# A minibinder against an HxlR family regulator, mutation by mutation

A histidine sits in a loop at one end of this binding site, beside a largely hydrophobic helical surface edged with charged residues. The target is an HxlR family transcriptional regulator from Actinomycetes, and the binder is a 63-residue minibinder.

Target sequence: MSPVLPLPVTLADRASCAATDILRRVGEKWSVLILALLADRAYGFNELDRTVHGLSRRILTRTLRALESDGLVSRRETPERVEYALTDLGRSLLPLIIAIGEWAVEHASEISAAR

Starting binder: SMTKEEREAWLIRDIKKNGDFMEKLYNIFKRRGTSEKAIALNLSSLIADHASLKQQLAEVLAQ

Here is the predicted structure of the unmutated complex.
């Protein structure tokens, strides 16, 4: 009888949940717009708050925490400010999100007709 | 609670801030080669907000 601990189902489940969360980001407006801003340059929190219109500080904080938890955004504290930037993973994802949007607009008539 | 003058000033500021935000995002998406239709899709809620703010300002100015 092998005493091998099974590969934790929770590790496989976490990887699957993480992948599902990433796919969810594709449809989340604020996540996409914040990723687009951070593709331009790193931003401090107060800079993001001043730049993003129509988003409360509470929702901005929650969105940034979700993106950080997903590994798409890094958070770095400096003596002057908390700074956010895209990770390599985030930079690799943004073009795919944009491409899905392009596909959707290209096929909008077909999608409407199927309903 | 706000006076007419205060509401007018906040609407003017919000219109400018929303416009500046949309312009920044447009330029970012444009530089990445995003089509005009896909840009409009990504900005659709901000475009709607802009129209709403302008309508609110017109109502305030008409008083």
């Amino acid at each position: 009888m092998s005493p091998v601990l099974p590969l934790p189902v929770t590790l496989a489940d976490r990887a699957s949940c993480a992948a599902t969360d990433i796919l969810r980001r594709v449809g989340e407006k604020w996540s996409v717009l914040i990723l687009a801003l951070l593709a331009d340059r790193a931003y401090g929190f107060n800079e993001l708050d001043r730049t993003v219109h129509g988003l409360s500080r509470r929702i901005l904080t929650r969105t940034l925490r979700a993106l950080e938890s997903d590994g798409l955004v890094s958070r770095r504290e400096t003596p002057e400010r908390v700074e956010y930037a895209l990770t390599d993973l985030g930079r690799s994802l943004l073009p795919l999100i944009i491409a899905i949007g392009e596909w959707a607009v290209e096929h909008a008539s077909e999608i409407s007709a199927a309903r | 609670s706000m006076t007419k003058e205060e509401r007018e000033a906040w609407l003017i500021r919000d219109i400018k801030k929303n416009g500046d935000f949309m312009e920044k995002l447009y330029n970012i998406f444009k530089r990445r080669g995003t089509s005009e239709k896909a840009i409009a899709l990504n900005l659709s809620s901000l475009i709607a907000d802009h129209a709403s703010l302008k309508q609110q300002l017109a109502e305030v100015l008409a008083q």

That histidine is the target's His53. The binder's first helix runs from it across Leu33, Ala36 and Leu37. The binder's loop then meets target Ile98 and Glu102, and its second helix returns past target Val105 and Lys29.

All structures and binding effects here come from computation, with nothing measured. Each design is made from and compared with the best so far, which I call the baseline.

## The first helix and the edge of the second

The first design makes one change to the binder, p.Ile28Gln, and the predicted outcome is a large decline in binding. Ile28, in the first helix, rests against target Ala36, Leu37 and Asp40. With glutamine, no reliable bound arrangement emerges, plausibly because a polar amide is costly to bury against alanine and leucine.

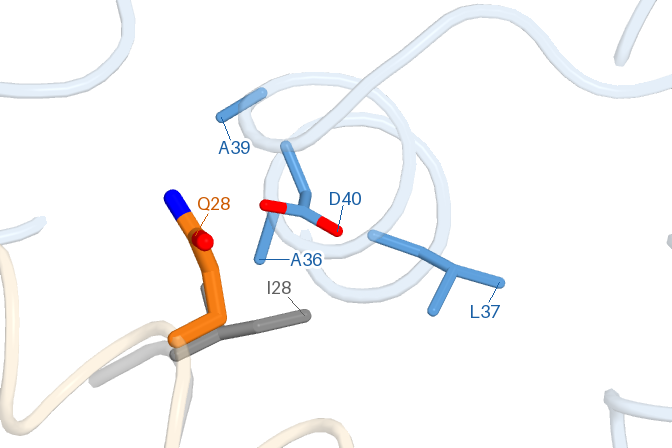
Binder p.Ile28Gln beside target Ala36, Leu37 and Asp40, with the old side chain gray, the new one orange and target residues blue. Dashes in these pictures mark polar contacts in a single prediction; the text follows the consensus of the predictions, so the two can differ.

Next is p.Leu46Val: a predicted regression from the baseline. Leu46, in the second helix, grazes target Trp30, Leu33 and His53, while valine keeps only the light touch on Leu33. Shorter reach may be responsible, as may valine's weaker preference for helices.

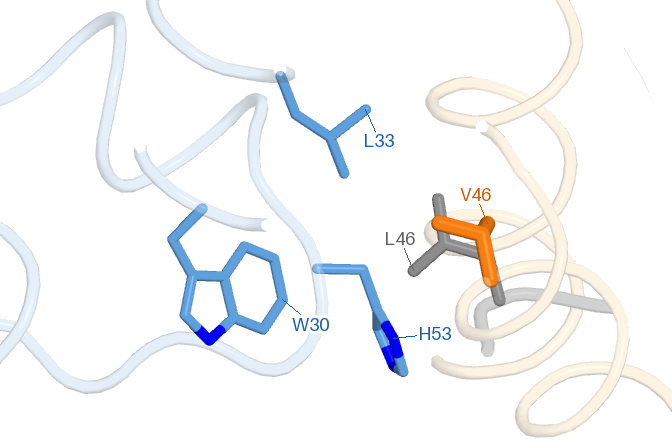
Binder p.Leu46Val with target Trp30, Leu33 and His53.

In the modelling, p.Leu43Asp appears highly detrimental to binding. Leu43, also in the second helix, has no persistent target contact, yet the variant cannot be placed with confidence. Lost contacts don't explain this, though the leucine may support the binder's own fold.

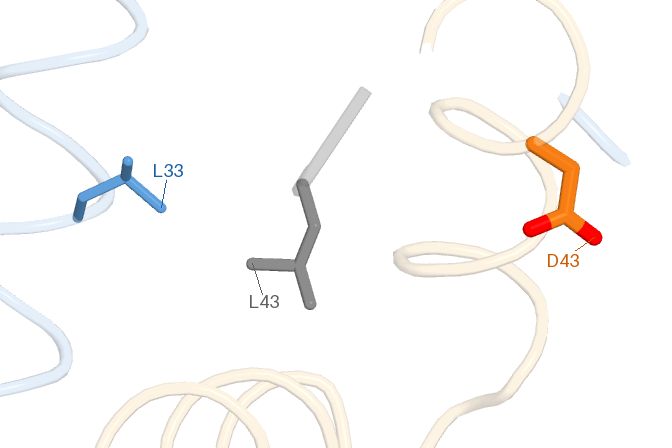
Binder p.Leu43Asp laid onto the baseline pose, with target Leu33.

## The loop and its flanking helices

The mutation p.Thr34Asn brings a decline in predicted binding. Both side chains lie against target Ile98 from the binder's loop, and binder Arg32 even gains contact with that isoleucine. The contacts leave the decline unexplained; threonine's branched shape may simply fit this loop better.

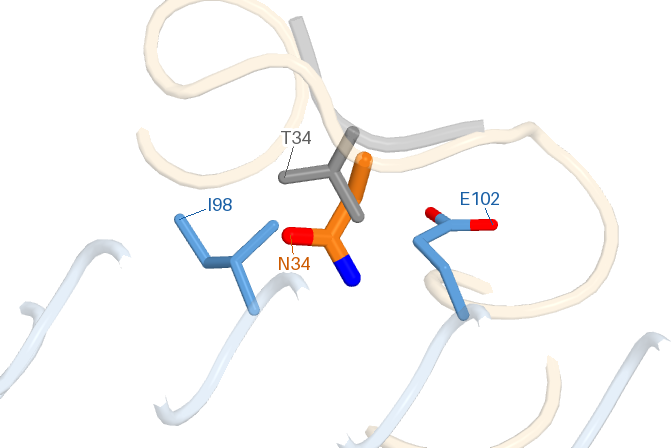
Binder p.Thr34Asn with target Ile98 and Glu102.

For p.Leu43Phe, the computed result is a large regression from the baseline. Neither residue engages the target consistently. Since an aromatic ring fares badly just as aspartate does, hydrophobicity alone seems insufficient, and leucine's size and shape may matter within the binder.

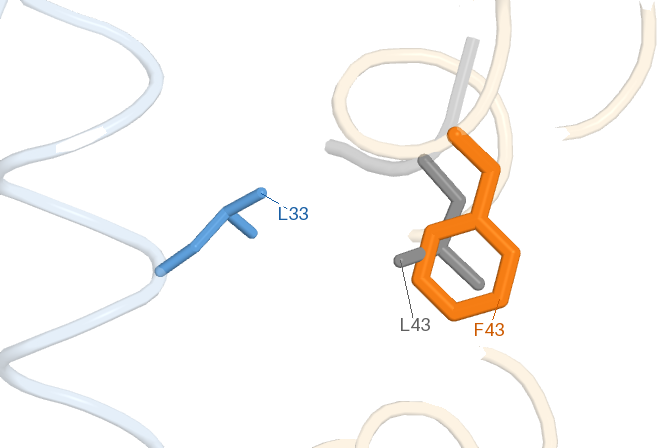
Binder p.Leu43Phe with target Leu33.

The pair p.Ile28Phe + p.Leu43Met appears very damaging to predicted binding. No convincing complex forms. Phenylalanine could crowd the spot by target Ala36 and Leu37 where isoleucine fits, and methionine could disturb whatever Leu43 supports, but their effects cannot be separated.

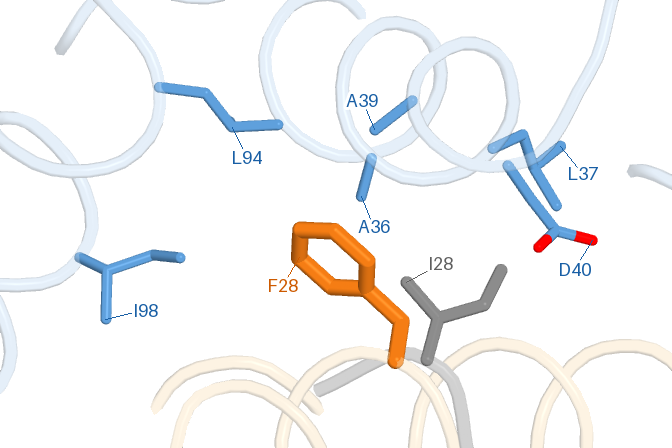
Binder p.Ile28Phe with target Ala36, Leu37, Asp40, Leu94 and Ile98.

The next design combines p.Phe29Leu + p.Lys37Gln + p.Ala38Met, and expected binding falls steeply. In the baseline, first-helix Phe29 nestles among target Leu33, Ala36 and Ile98, while second-helix Lys37 and Ala38 meet target Val105 and Glu102, respectively. The variant has no dependable pose. A cavity left by the ring or crowding by methionine could each contribute, as could the loss of lysine.

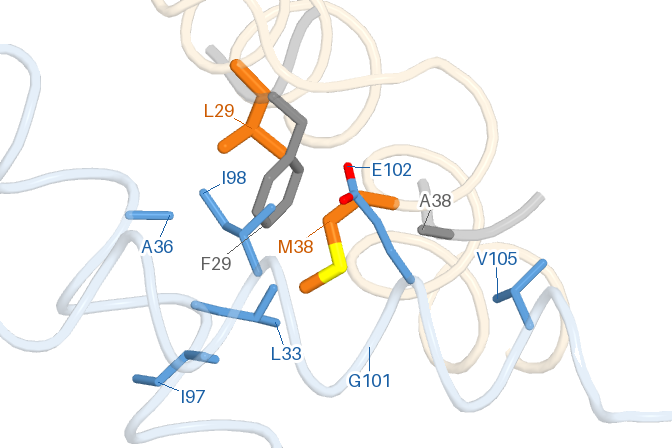
Binder p.Phe29Leu + p.Ala38Met with target Leu33, Ala36, Ile98, Glu102 and Val105.

## The histidine end and the charged rim

With p.Lys17Val + p.Thr34Pro + p.Leu53Ala, the prediction is a large step back from the baseline. Binder Lys17, in the first helix, hydrogen-bonds to the backbone of target Asp49 and lies along Arg50 and His53. Binder Thr34 touches target Ile98, and binder Leu53, in the second helix, brushes His53. The variant's placement is uncertain. Valine's side chain cannot make lysine's hydrogen bond, proline restricts the loop and alanine has little reach, so there are several possible causes.

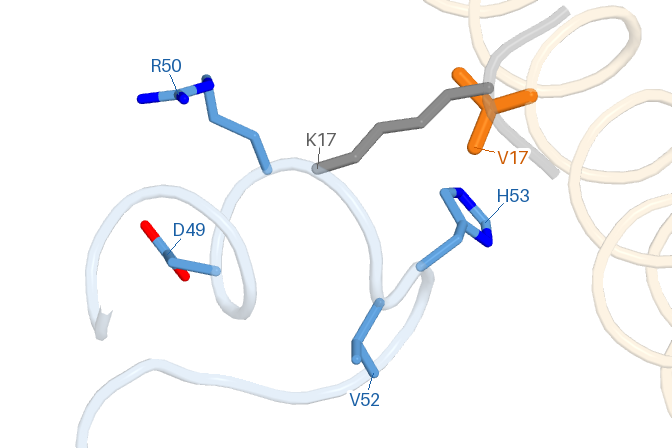
Binder p.Lys17Val laid onto the baseline pose, with target Asp49, Arg50, Val52 and His53.

The combination p.Trp10Tyr + p.Lys24Leu + p.Leu53Tyr appears beneficial to modelled binding, and all three mutations enter the baseline. Binder Tyr53 rests against target His53 and hydrogen-bonds to it, where leucine only skimmed it. In the first helix, Leu24 keeps lysine's contact with target Leu37 but loses Thr51, and position 10 has no lasting target contact either way. Tyrosine's ring and hydroxyl suit a histidine partner, which makes a tempting explanation, but no design isolates it.

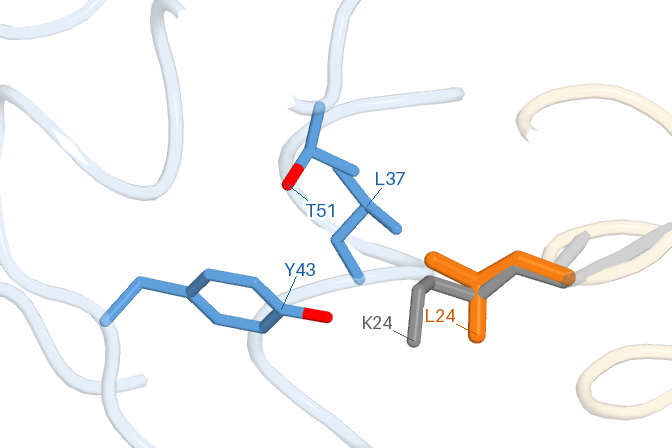
Binder p.Lys24Leu with target Leu37, Tyr43 and Thr51.

On this new baseline, p.Asp14Tyr + p.Ser35Asn produces a large decline in predicted binding. First-helix Asp14 touches target His53, and Ser35 in the binder's loop hydrogen-bonds to target Glu102 through both backbone and side chain. The variant yields no trustworthy complex. Tyrosine may be too bulky beside the histidine, or asparagine may spoil the close fit to the glutamate.

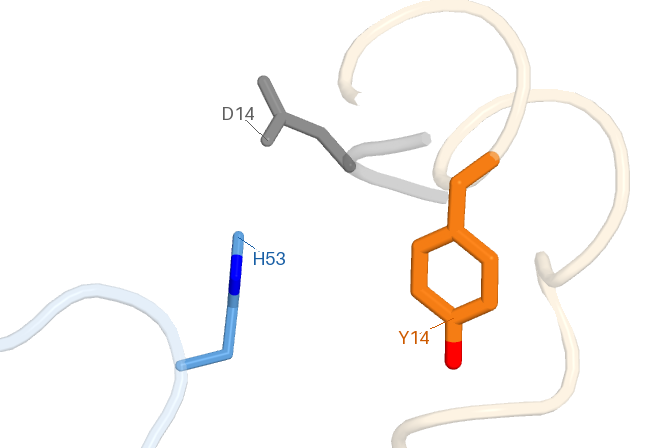
Binder p.Asp14Tyr laid onto the baseline pose, with target His53.

Then comes p.Arg32Leu + p.Ser35Lys: a severe computed regression. Arg32, at the end of the first helix, leans on target Leu94 in the baseline, and the variant finds no settled pose. Lysine might look like a natural partner for target Glu102, but a long flexible chain is unlikely to reproduce serine's compact hydrogen bonding. Both designs that replace Ser35 carry another mutation, so its importance remains an inference.

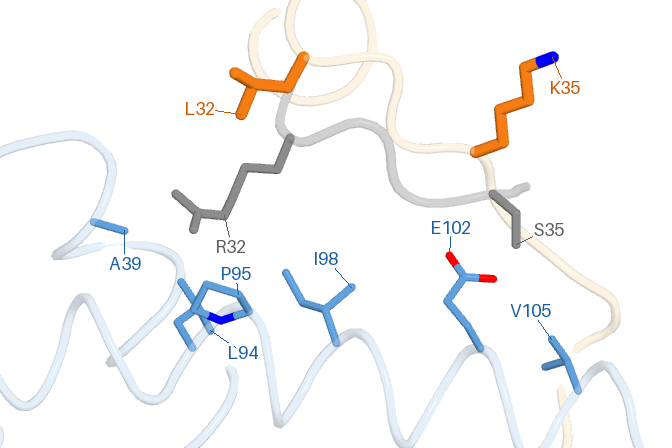
Binder p.Arg32Leu + p.Ser35Lys laid onto the baseline pose, with target Leu94, Ile98 and Glu102.

## The central surface and its borders

By prediction, p.Asn42Phe is beneficial to binding, and it is carried forward. Asn42, in the second helix, only just reaches target Val32 and Leu33. Phenylalanine settles against Val32, Ile97, Ile98 and Gly101, and binder Arg32 picks up contact with Ile98 too. As a lone mutation, it earns the credit. Glycine's lack of a side chain probably leaves room for the ring, while the surrounding valine and isoleucines offer nonpolar surface to bury.

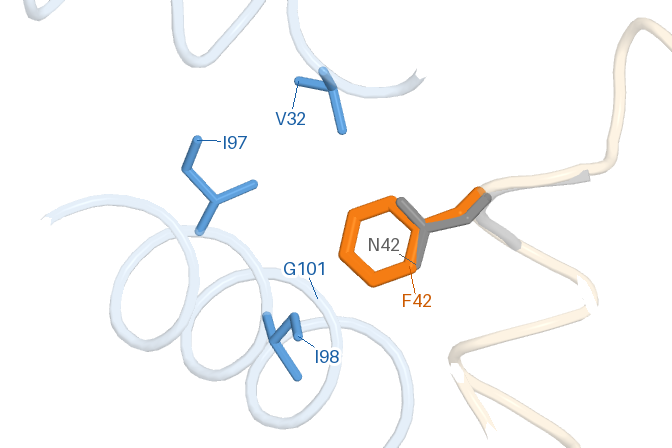
Binder p.Asn42Phe with target Val32, Ile97, Ile98 and Gly101.

Another single change, p.Asp14Phe, gives a large decline in modelled binding. Aspartate sits against target His53, whereas the phenylalanine variant has no credible bound position. Together with the earlier tyrosine design, this suggests that position 14 tolerates aromatic bulk poorly or benefits from its negative charge.

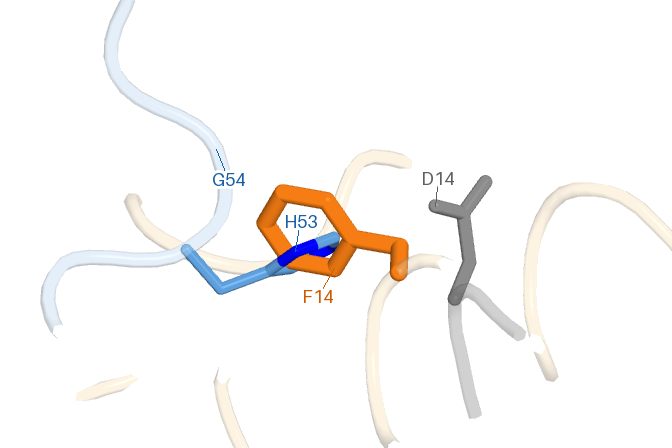
Binder p.Asp14Phe laid onto the baseline pose, with target His53 and Gly54.

For p.Lys17Ser + p.Arg32Glu, the prediction is an improvement on the baseline, and both are kept. Binder Lys17 by now merely lies against target His53; serine retains that contact and adds a hydrogen bond. Binder Glu32 preserves arginine's contacts with target Leu94 and Ile98 and forms a salt bridge with Arg91, a sensible charge reversal near a basic residue. Binder Phe21 also gains contact with target Leu33. Either mutation, or both, could drive the gain.

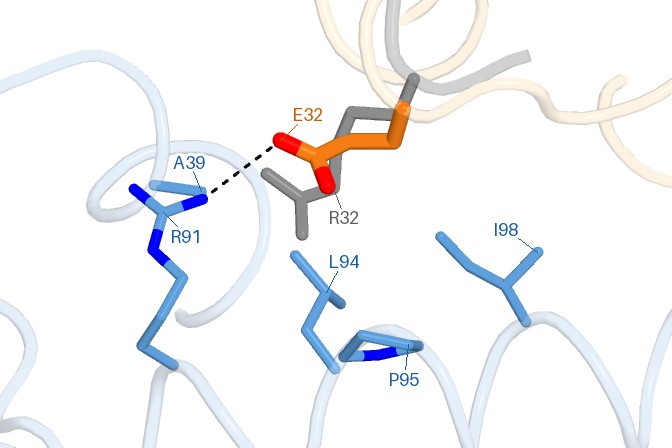
Binder p.Arg32Glu with target Arg91, Leu94 and Ile98.

## Along the first helix

The mutation p.Ser17Glu appears inconsequential for predicted binding, so serine stays. Glutamate likewise touches target His53 and hydrogen-bonds to it. The position seems to accept polar partners of quite different lengths.

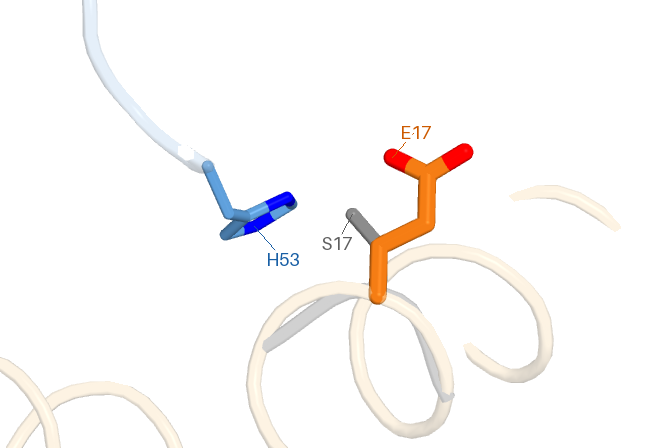
Binder p.Ser17Glu with target His53.

Introducing p.Leu24Glu leaves expected binding about the same, and leucine is retained. Glutamate still contacts target Leu37 and adds a hydrogen bond to Tyr43, but it also brings negative charge close to target Asp40. The new bond and the repulsion may roughly cancel.

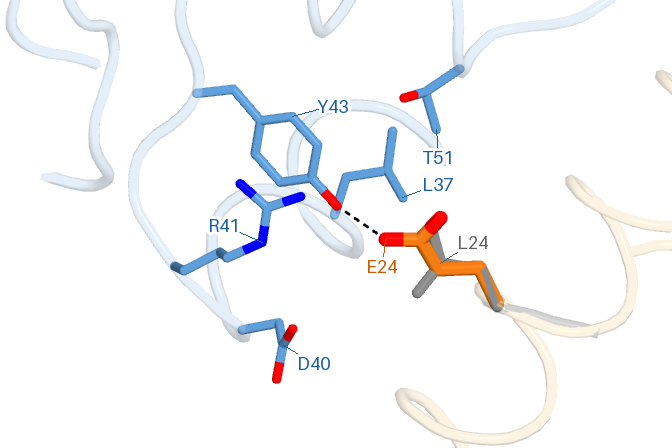
Binder p.Leu24Glu with target Leu37, Asp40 and Tyr43.

With p.Arg13Glu, the computed result is essentially no change from the baseline, which keeps arginine. Neither side chain at this first-helix position holds a contact with the target, consistent with its tolerance of a charge reversal.

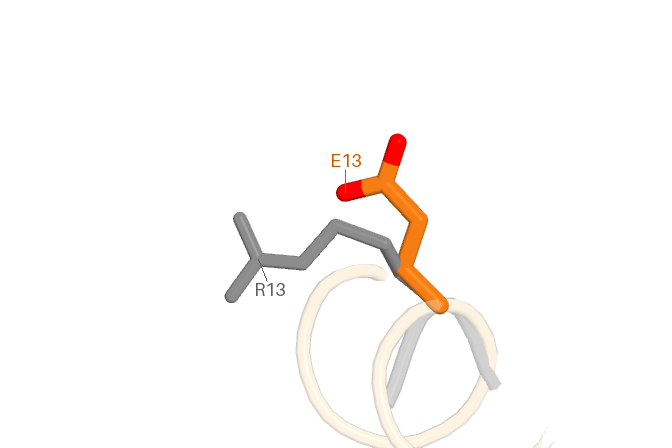
Binder p.Arg13Glu, with no target residue near enough to draw.

## What this target wants from a binder

The best design carries p.Trp10Tyr + p.Lys17Ser + p.Lys24Leu + p.Arg32Glu + p.Asn42Phe + p.Leu53Tyr. Its predicted binding is far better than the starting binder's, and its interface is modelled with confidence.

Final binder: SMTKEEREAYLIRDIKSNGDFMELLYNIFKREGTSEKAIALFLSSLIADHASYKQQLAEVLAQ

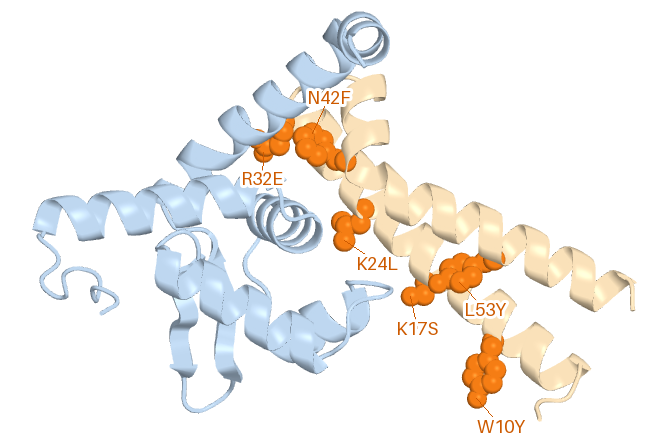
The final complex, with the target pale blue, the binder pale orange and side chains that differ from the start as orange spheres.

The predictions favor a closely fitted hydrophobic center. Binder Phe21, Leu25, Ile28 and Phe29 cover the target's Leu33, Ala36 and Leu37, although Phe21 and Leu25 are never varied. A large nonpolar ring at binder position 42, reaching target Val32, Ile97, Ile98 and Gly101, is the most clearly supported addition.

Around that center, they favor matched polar partners. Target His53 takes hydrogen bonds from binder Tyr53 and from serine or glutamate at 17, with Asp14 alongside. Binder Arg31 pairs with target Asp40, binder Glu32 with target Arg91, and the small binder Ser35 with target Glu102. Threonine is preferred to asparagine at 34, while positions 13 and 24 allow some freedom.

They argue against glutamine at binder position 28, aromatic rings at 14 and shortening Leu46 to valine. Replacing Phe29, Ser35 or Ala38 looks risky too, though that evidence comes only from combined mutations. They also favor keeping Leu43: a residue with no regular contact with the target can still matter greatly to predicted binding.